Nanobody mutants against an SRPBCC domain-containing protein

The target is an SRPBCC domain-containing protein from Prosthecochloris, possibly a single domain of it: MKEIRTGITIHAPRDRVWEVLTDFSRYGEWNPLIPSVTGELAVGNRLQIHIRFPLLPAMPLETVVASLVPEEQFSWRGRLVSGQVAEGVHFFELRPESDNETTFVNRELFGGVATATMIWPLQQALAEGYRRMNRALKEYIESGSCFL

The starting nanobody, numbered sequentially along the chain, is: EVQLLESGGGLVQAGDSLRLSCAASGRTISEYSMGWFRQAPGKEREFVAAISPDGGSTYYADSVKGRFTISRDNAKNTVYLQMNSLKPEDTAIYYCAATLIDLLGGPMEPDEVVYWGQGTQVTVSS

All structures and binding outcomes here are computed predictions, and none has been checked by experiment.

Mutant 1. For p.Leu100Asp, the predicted change in binding is a decrease. In the starting design, Leu100 of the binder's CDR3 makes a backbone hydrogen bond to Arg5, on a target strand. Aspartate replaces this with salt bridges to target Arg5 and Arg95, and the pose shifts. Binder Leu104 and Pro107 find new contacts on the target's helical surface, but binder Glu31 loses its hydrogen bond to Arg5 and Ile101 comes off target Arg131. The charge pairing seems not to repay the rearrangement. The starting design remains the incumbent.

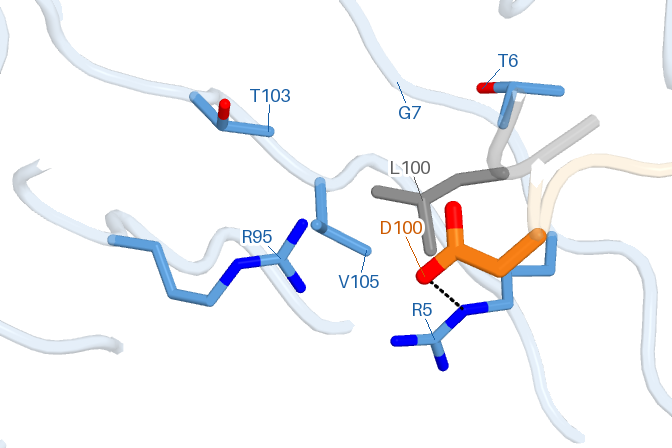
Binder mutation p.Leu100Asp near target Arg5 and Arg95, with the old side chain in gray, the new one in orange and target residues in blue. In every panel, a dashed line is a polar contact in that particular model; the text counts only contacts that most of the models share.

Mutant 2. The pair p.Leu100Ile/p.Asp102Gly is likely a large setback for modelled binding. In the incumbent, CDR3 residue Asp102 pairs its backbone with that of target Arg5, adds a side-chain hydrogen bond to the same backbone, and rests against the arginine. The mutant yields no reliable pose, so its contacts cannot be read. Glycine removes a side chain and loosens the loop, while isoleucine branches close to the backbone. Either could be responsible, and neither is kept.

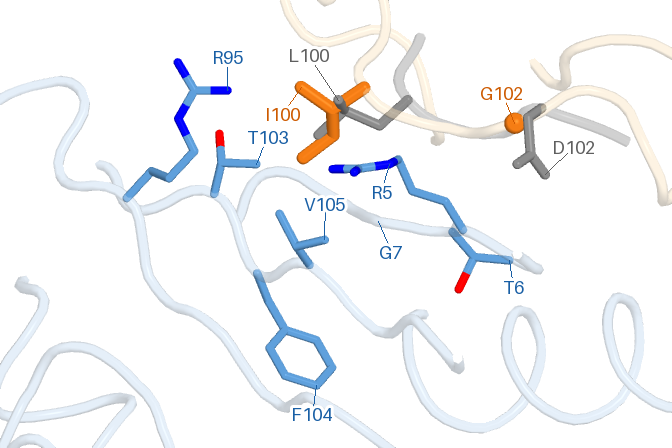
Binder mutations p.Leu100Ile/p.Asp102Gly, with target Arg5, Thr6, Gly7 and Arg95.

Mutant 3. In the prediction, p.Val113Ile appears to be neutral for binding. Valine at this CDR3 position only grazes target Thr9, and isoleucine does the same. The extra carbon apparently finds no surface to cover. The incumbent keeps Val113.

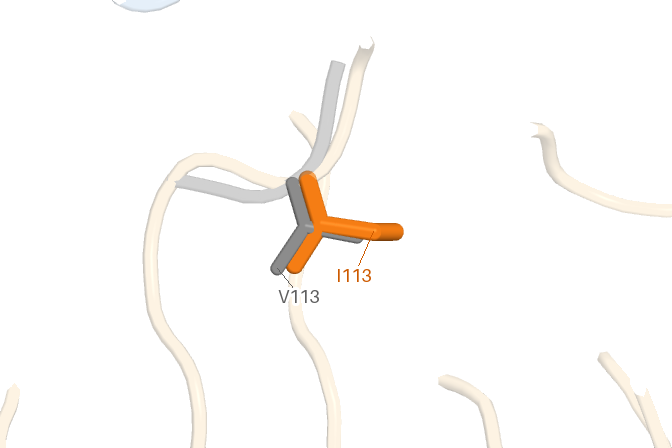
Binder mutation p.Val113Ile, with no target residue near enough to be drawn.

Mutant 4. The p.Ile101Phe variant shows reduced predicted binding. Ile101 in CDR3 touches both Thr6 on the target strand and Arg131 on a target helix, whereas phenylalanine retains only Thr6. The binder's Asp102 also stops packing against target Arg5, although it moves clear of the like-charged Glu3, and Leu103 loses target Ile4. The rigid ring probably fits poorly between strand and helix and displaces its neighbours. The mutation is dropped.

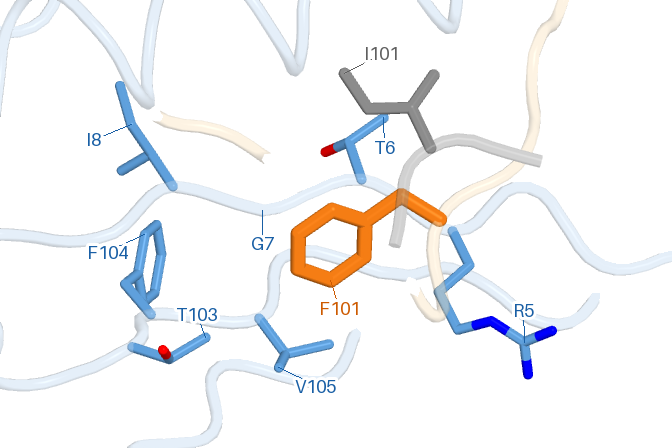
Binder mutation p.Ile101Phe among target Arg5, Thr6, Gly7, Ile8 and Val105.

Mutant 5. For p.Leu103Val, the computed binding call is an improvement on the incumbent. Leu103 in CDR3 lies against target Ile4 and Gln123. Valine holds both and adds Ala127, on the helix. Binder Asp102 now reaches Ile4 as well, and Arg27 in CDR1 is no longer close to the like-charged target Arg95. A shorter hydrophobic side chain may let the loop settle more snugly against strand and helix. This mutant becomes the incumbent.

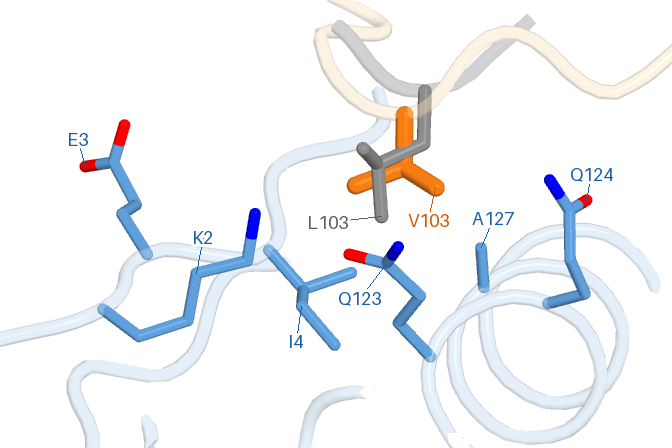
Binder mutation p.Leu103Val, with target Ile4, Gln123, Gln124 and Ala127.

Mutant 6. The expected effect of p.Asp102Glu on affinity is strongly detrimental. Glutamate keeps the backbone pairing with target Arg5 and gains a salt bridge to it, as does binder Glu31. However, it gives up aspartate's side-chain hydrogen bond to the Arg5 backbone, and it still sits near the negative target Glu3. Both this residue and binder Val103 lose contact with target Ile4, and binder Arg27 is back beside Arg95. The added methylene probably carries the carboxylate past the backbone it should engage. Asp102 stays.

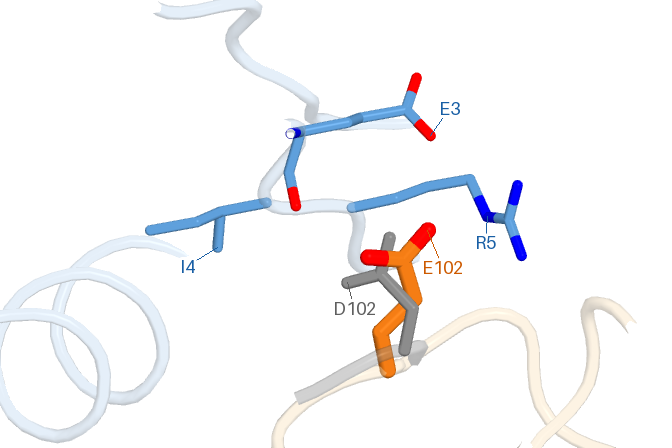
Binder mutation p.Asp102Glu beside target Glu3, Ile4 and Arg5.

Mutant 7. With p.Pro107Leu, the predicted change in binding is a decrease. In the incumbent, this CDR3 residue makes a backbone hydrogen bond to target Arg131, and the bond survives with leucine. The contacts therefore do not explain the result, though proline may help hold the loop in shape. The incumbent stands.

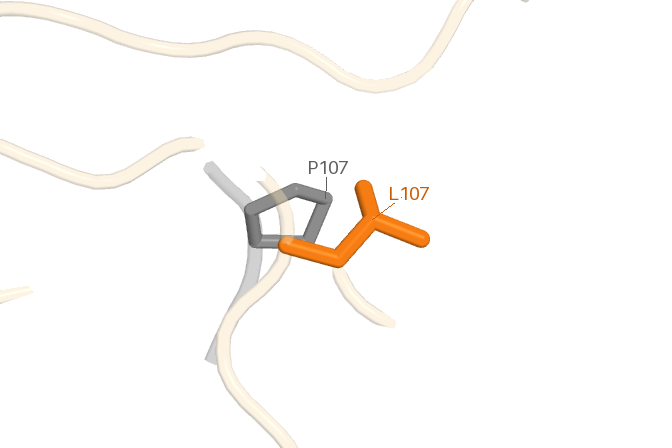
Binder mutation p.Pro107Leu, where no target residue lies close enough to be shown.

Mutant 8. The combination p.Leu100Val/p.Asp102His is likely a major setback for predicted binding. The incumbent's Leu100 hydrogen-bonds through its backbone to target Arg5 and leans on Arg5 and Arg95, while Asp102 grips the Arg5 backbone and touches Ile4. No trustworthy pose emerges for the mutant. Valine shortens the reach at 100 and histidine puts a bulky ring at 102, but their effects cannot be separated. Both are discarded.

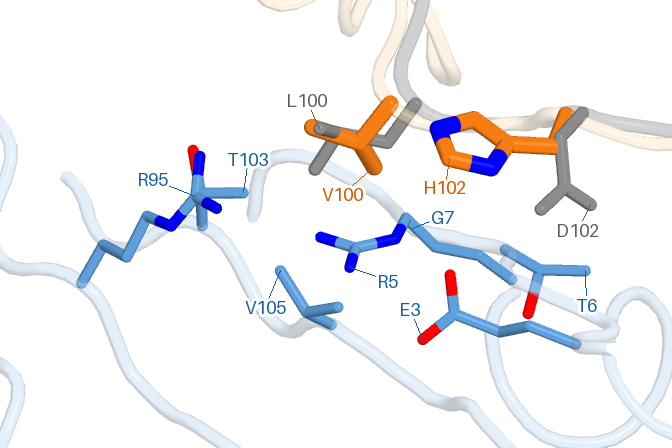
Binder mutations p.Leu100Val/p.Asp102His, with target Glu3, Arg5, Thr6, Gly7 and Arg95.

Mutant 9. Made this time on the Val103 incumbent, p.Ile101Phe appears to compromise modelled binding. Where isoleucine spans target Thr6 and Arg131, the ring lies on the strands, against Arg5, Thr6, Gly7, Thr103 and Val105, and the pose shifts. Binder Val103 picks up Arg131, Leu104 meets target Gln123, and Asp111 forms a salt bridge with target Lys138. Against that, binder Glu31 and Leu100 lose their backbone hydrogen bonds to Arg5, and Leu100 leaves Arg95. The ring's broader contact seems to come at the expense of its neighbours, so Ile101 is retained.

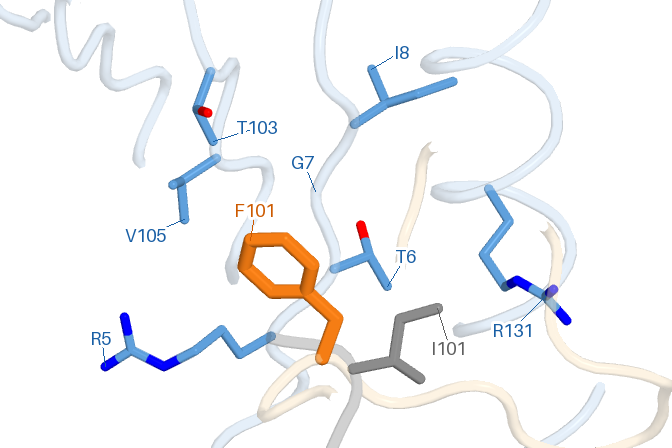
Binder mutation p.Ile101Phe in the Val103 background, with target Arg5, Thr6, Gly7, Thr103, Val105 and Arg131.

Mutant 10. The p.Ile101Leu/p.Asp102Asn variant shows improved predicted binding. Leucine touches target Thr6 and Arg131, just as isoleucine does. Asparagine preserves aspartate's hydrogen bonds to Arg5 and its packing on Ile4 and Arg5. It also replaces the like-charge approach to target Glu3 with a hydrogen bond to that residue's backbone. An amide is about the size of the carboxylate, but it is neutral and can donate hydrogen bonds. That is a plausible source of the gain, although neither mutation is tested alone. Both pass into the new incumbent.

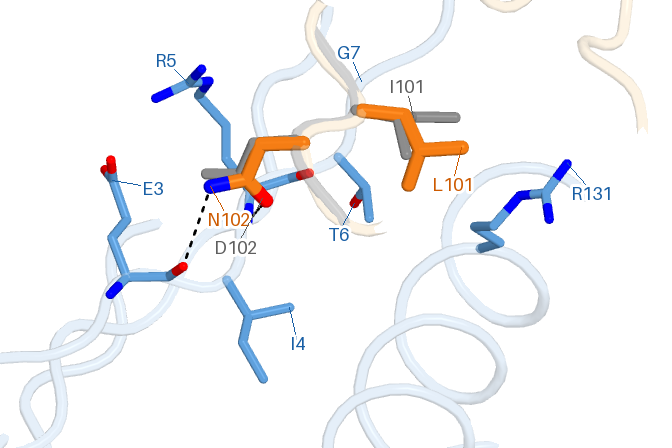
Binder mutations p.Ile101Leu/p.Asp102Asn, with target Glu3, Ile4, Arg5, Thr6 and Arg131.

Mutant 11. For p.Val114Ile, the computed binding call is stronger than for the incumbent. Val114, late in CDR3, merely brushes target Thr103. Isoleucine packs against both Thr103 and Ile8, and the adjacent binder Tyr115 comes to rest on target Glu97. Unlike at position 113, the extra carbon seems to have a patch of strand surface within reach. The mutation is carried forward.

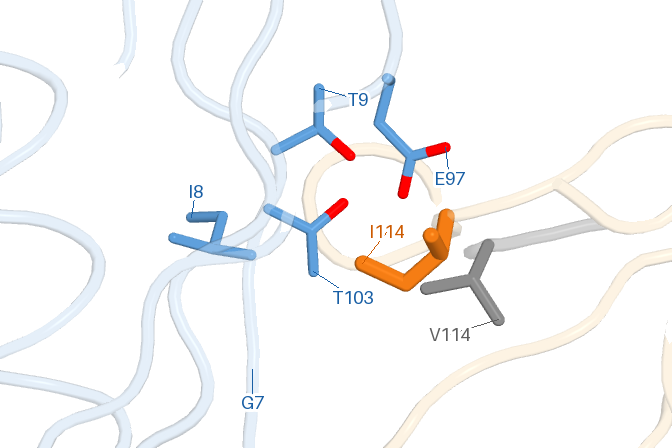
Binder mutation p.Val114Ile, with target Ile8, Thr9, Glu97 and Thr103.

Mutant 12. The expected effect of p.Leu101Phe/p.Asn102Glu on affinity is severely detrimental. The incumbent's Leu101 now rests only on target Arg131, and phenylalanine adds Thr6 and Ala127. Glutamate, however, scarcely reaches Arg5, and asparagine's hydrogen bonds to the Glu3 and Arg5 backbones are gone, along with its packing on Ile4. Losing this attachment to the strand probably matters, but phenylalanine at 101 and glutamate at 102 each fare poorly alone in earlier backgrounds, so both may contribute. The incumbent is unchanged.

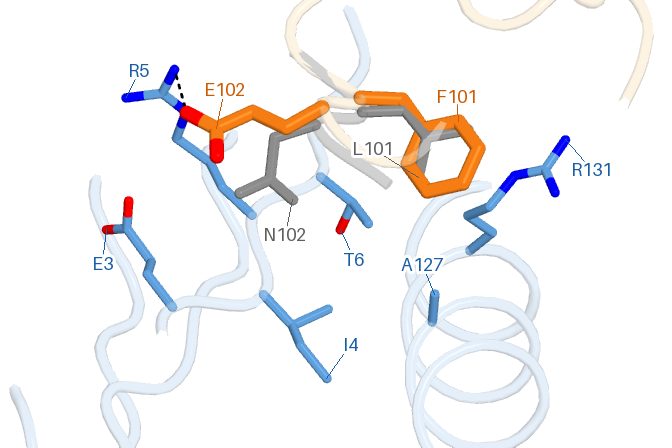
Binder mutations p.Leu101Phe/p.Asn102Glu, with target Glu3, Ile4, Arg5, Ala127 and Arg131.

Mutant 13. For p.Arg27Tyr, the predicted change in binding is a decrease. Arg27 in CDR1 sits near target Arg95 in the incumbent, and tyrosine removes that like-charge pairing without making any stable contact of its own. Binder Tyr32 loses its hydrogen bond to Arg95. Leu100 slips off target Thr6 and Gly7, although it regains its backbone bond to Arg5, while Leu101 picks up Thr6 and Val103 picks up Gln124. Arg27 may help position the loops despite its charge, and it stays.

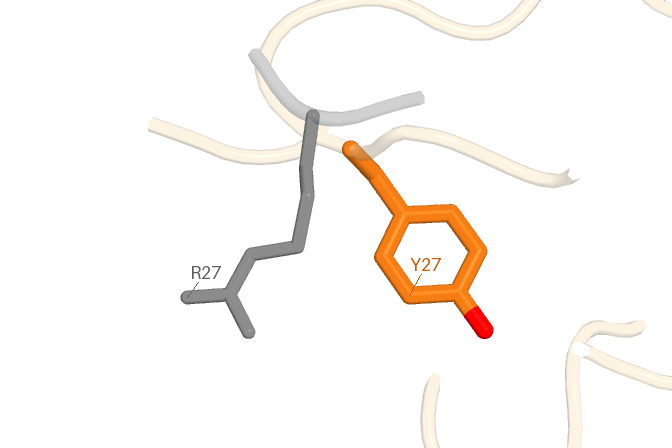
Binder mutation p.Arg27Tyr, with the old binder laid onto the new pose and no target residue near enough to be drawn.

Mutant 14. The mutation p.Leu104Tyr is likely a setback for modelled binding. This CDR3 position makes a backbone hydrogen bond to target Gln124 with either side chain. The aromatic ring adds no contact, and nothing in the contacts accounts for the decline. Leu104 is kept.

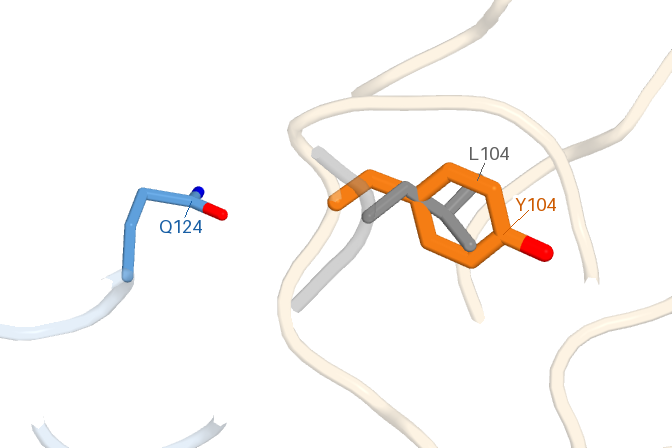
Binder mutation p.Leu104Tyr next to target Gln124.

Mutant 15. In the prediction, p.Ile114Pro appears to compromise binding severely. The incumbent's Ile114 covers target Ile8 and Thr103, whereas the proline mutant cannot be placed on the target with confidence. Proline has less reach, lacks a backbone NH and restricts the chain's geometry, so it may both remove the packing and distort the end of CDR3. It is not adopted.

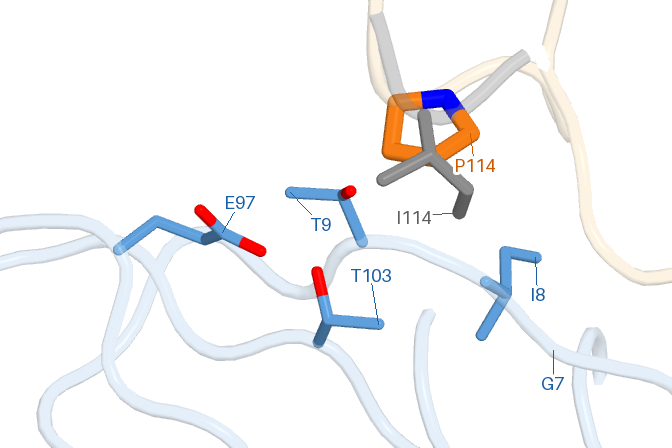
Binder mutation p.Ile114Pro, with the variant laid onto the earlier design's pose beside target Ile8, Glu97 and Thr103.

The best design overall is mutant 11, which carries p.Ile101Leu/p.Asp102Asn/p.Leu103Val/p.Val114Ile. It is predicted to bind far better than the starting design, and its interface is modelled with confidence.

Its sequence is: EVQLLESGGGLVQAGDSLRLSCAASGRTISEYSMGWFRQAPGKEREFVAAISPDGGSTYYADSVKGRFTISRDNAKNTVYLQMNSLKPEDTAIYYCAATLLNVLGGPMEPDEVIYWGQGTQVTVSS

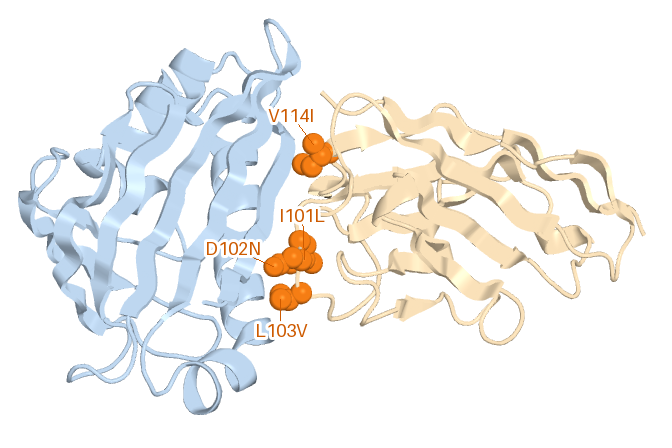
The whole final complex, with the target in pale blue, the binder in pale orange and side chains that differ from the start as orange spheres.

Against this target, the predictions favor a CDR3 that runs along the strand from Glu3 to Thr9 while also touching the helical surface. At binder position 102 they favor a short, neutral amide, which bonds to the backbones of target Glu3 and Arg5. Around it they favor aliphatic side chains of modest size: Leu100 on target Arg5, Thr6 and Gly7, Leu101 on Arg131, and the compact Val103 on Gln123. At 114 they favor isoleucine, long enough to reach target Ile8 and Thr103, whereas the same enlargement at 113 brings nothing.

Polar contacts complete the modelled interface. Binder Glu112 forms salt bridges with target Arg131 and Arg135, Tyr32 bonds to Arg95, and Tyr115 bonds to Glu97, although none of these binder residues is varied here. The Leu104 backbone bonds to target Gln124.

The predictions disfavor aromatic rings at 101 and 104, proline at 114, leucine in place of Pro107 and tyrosine in place of Arg27. They also disfavor changing 100 and 102 together to Ile/Gly or Val/His. Aspartate at 100 and glutamate at 102 lower predicted binding even when they form salt bridges with target Arg5, which suggests that preserving the loop's fit along the strand counts for more than matching the target's charges.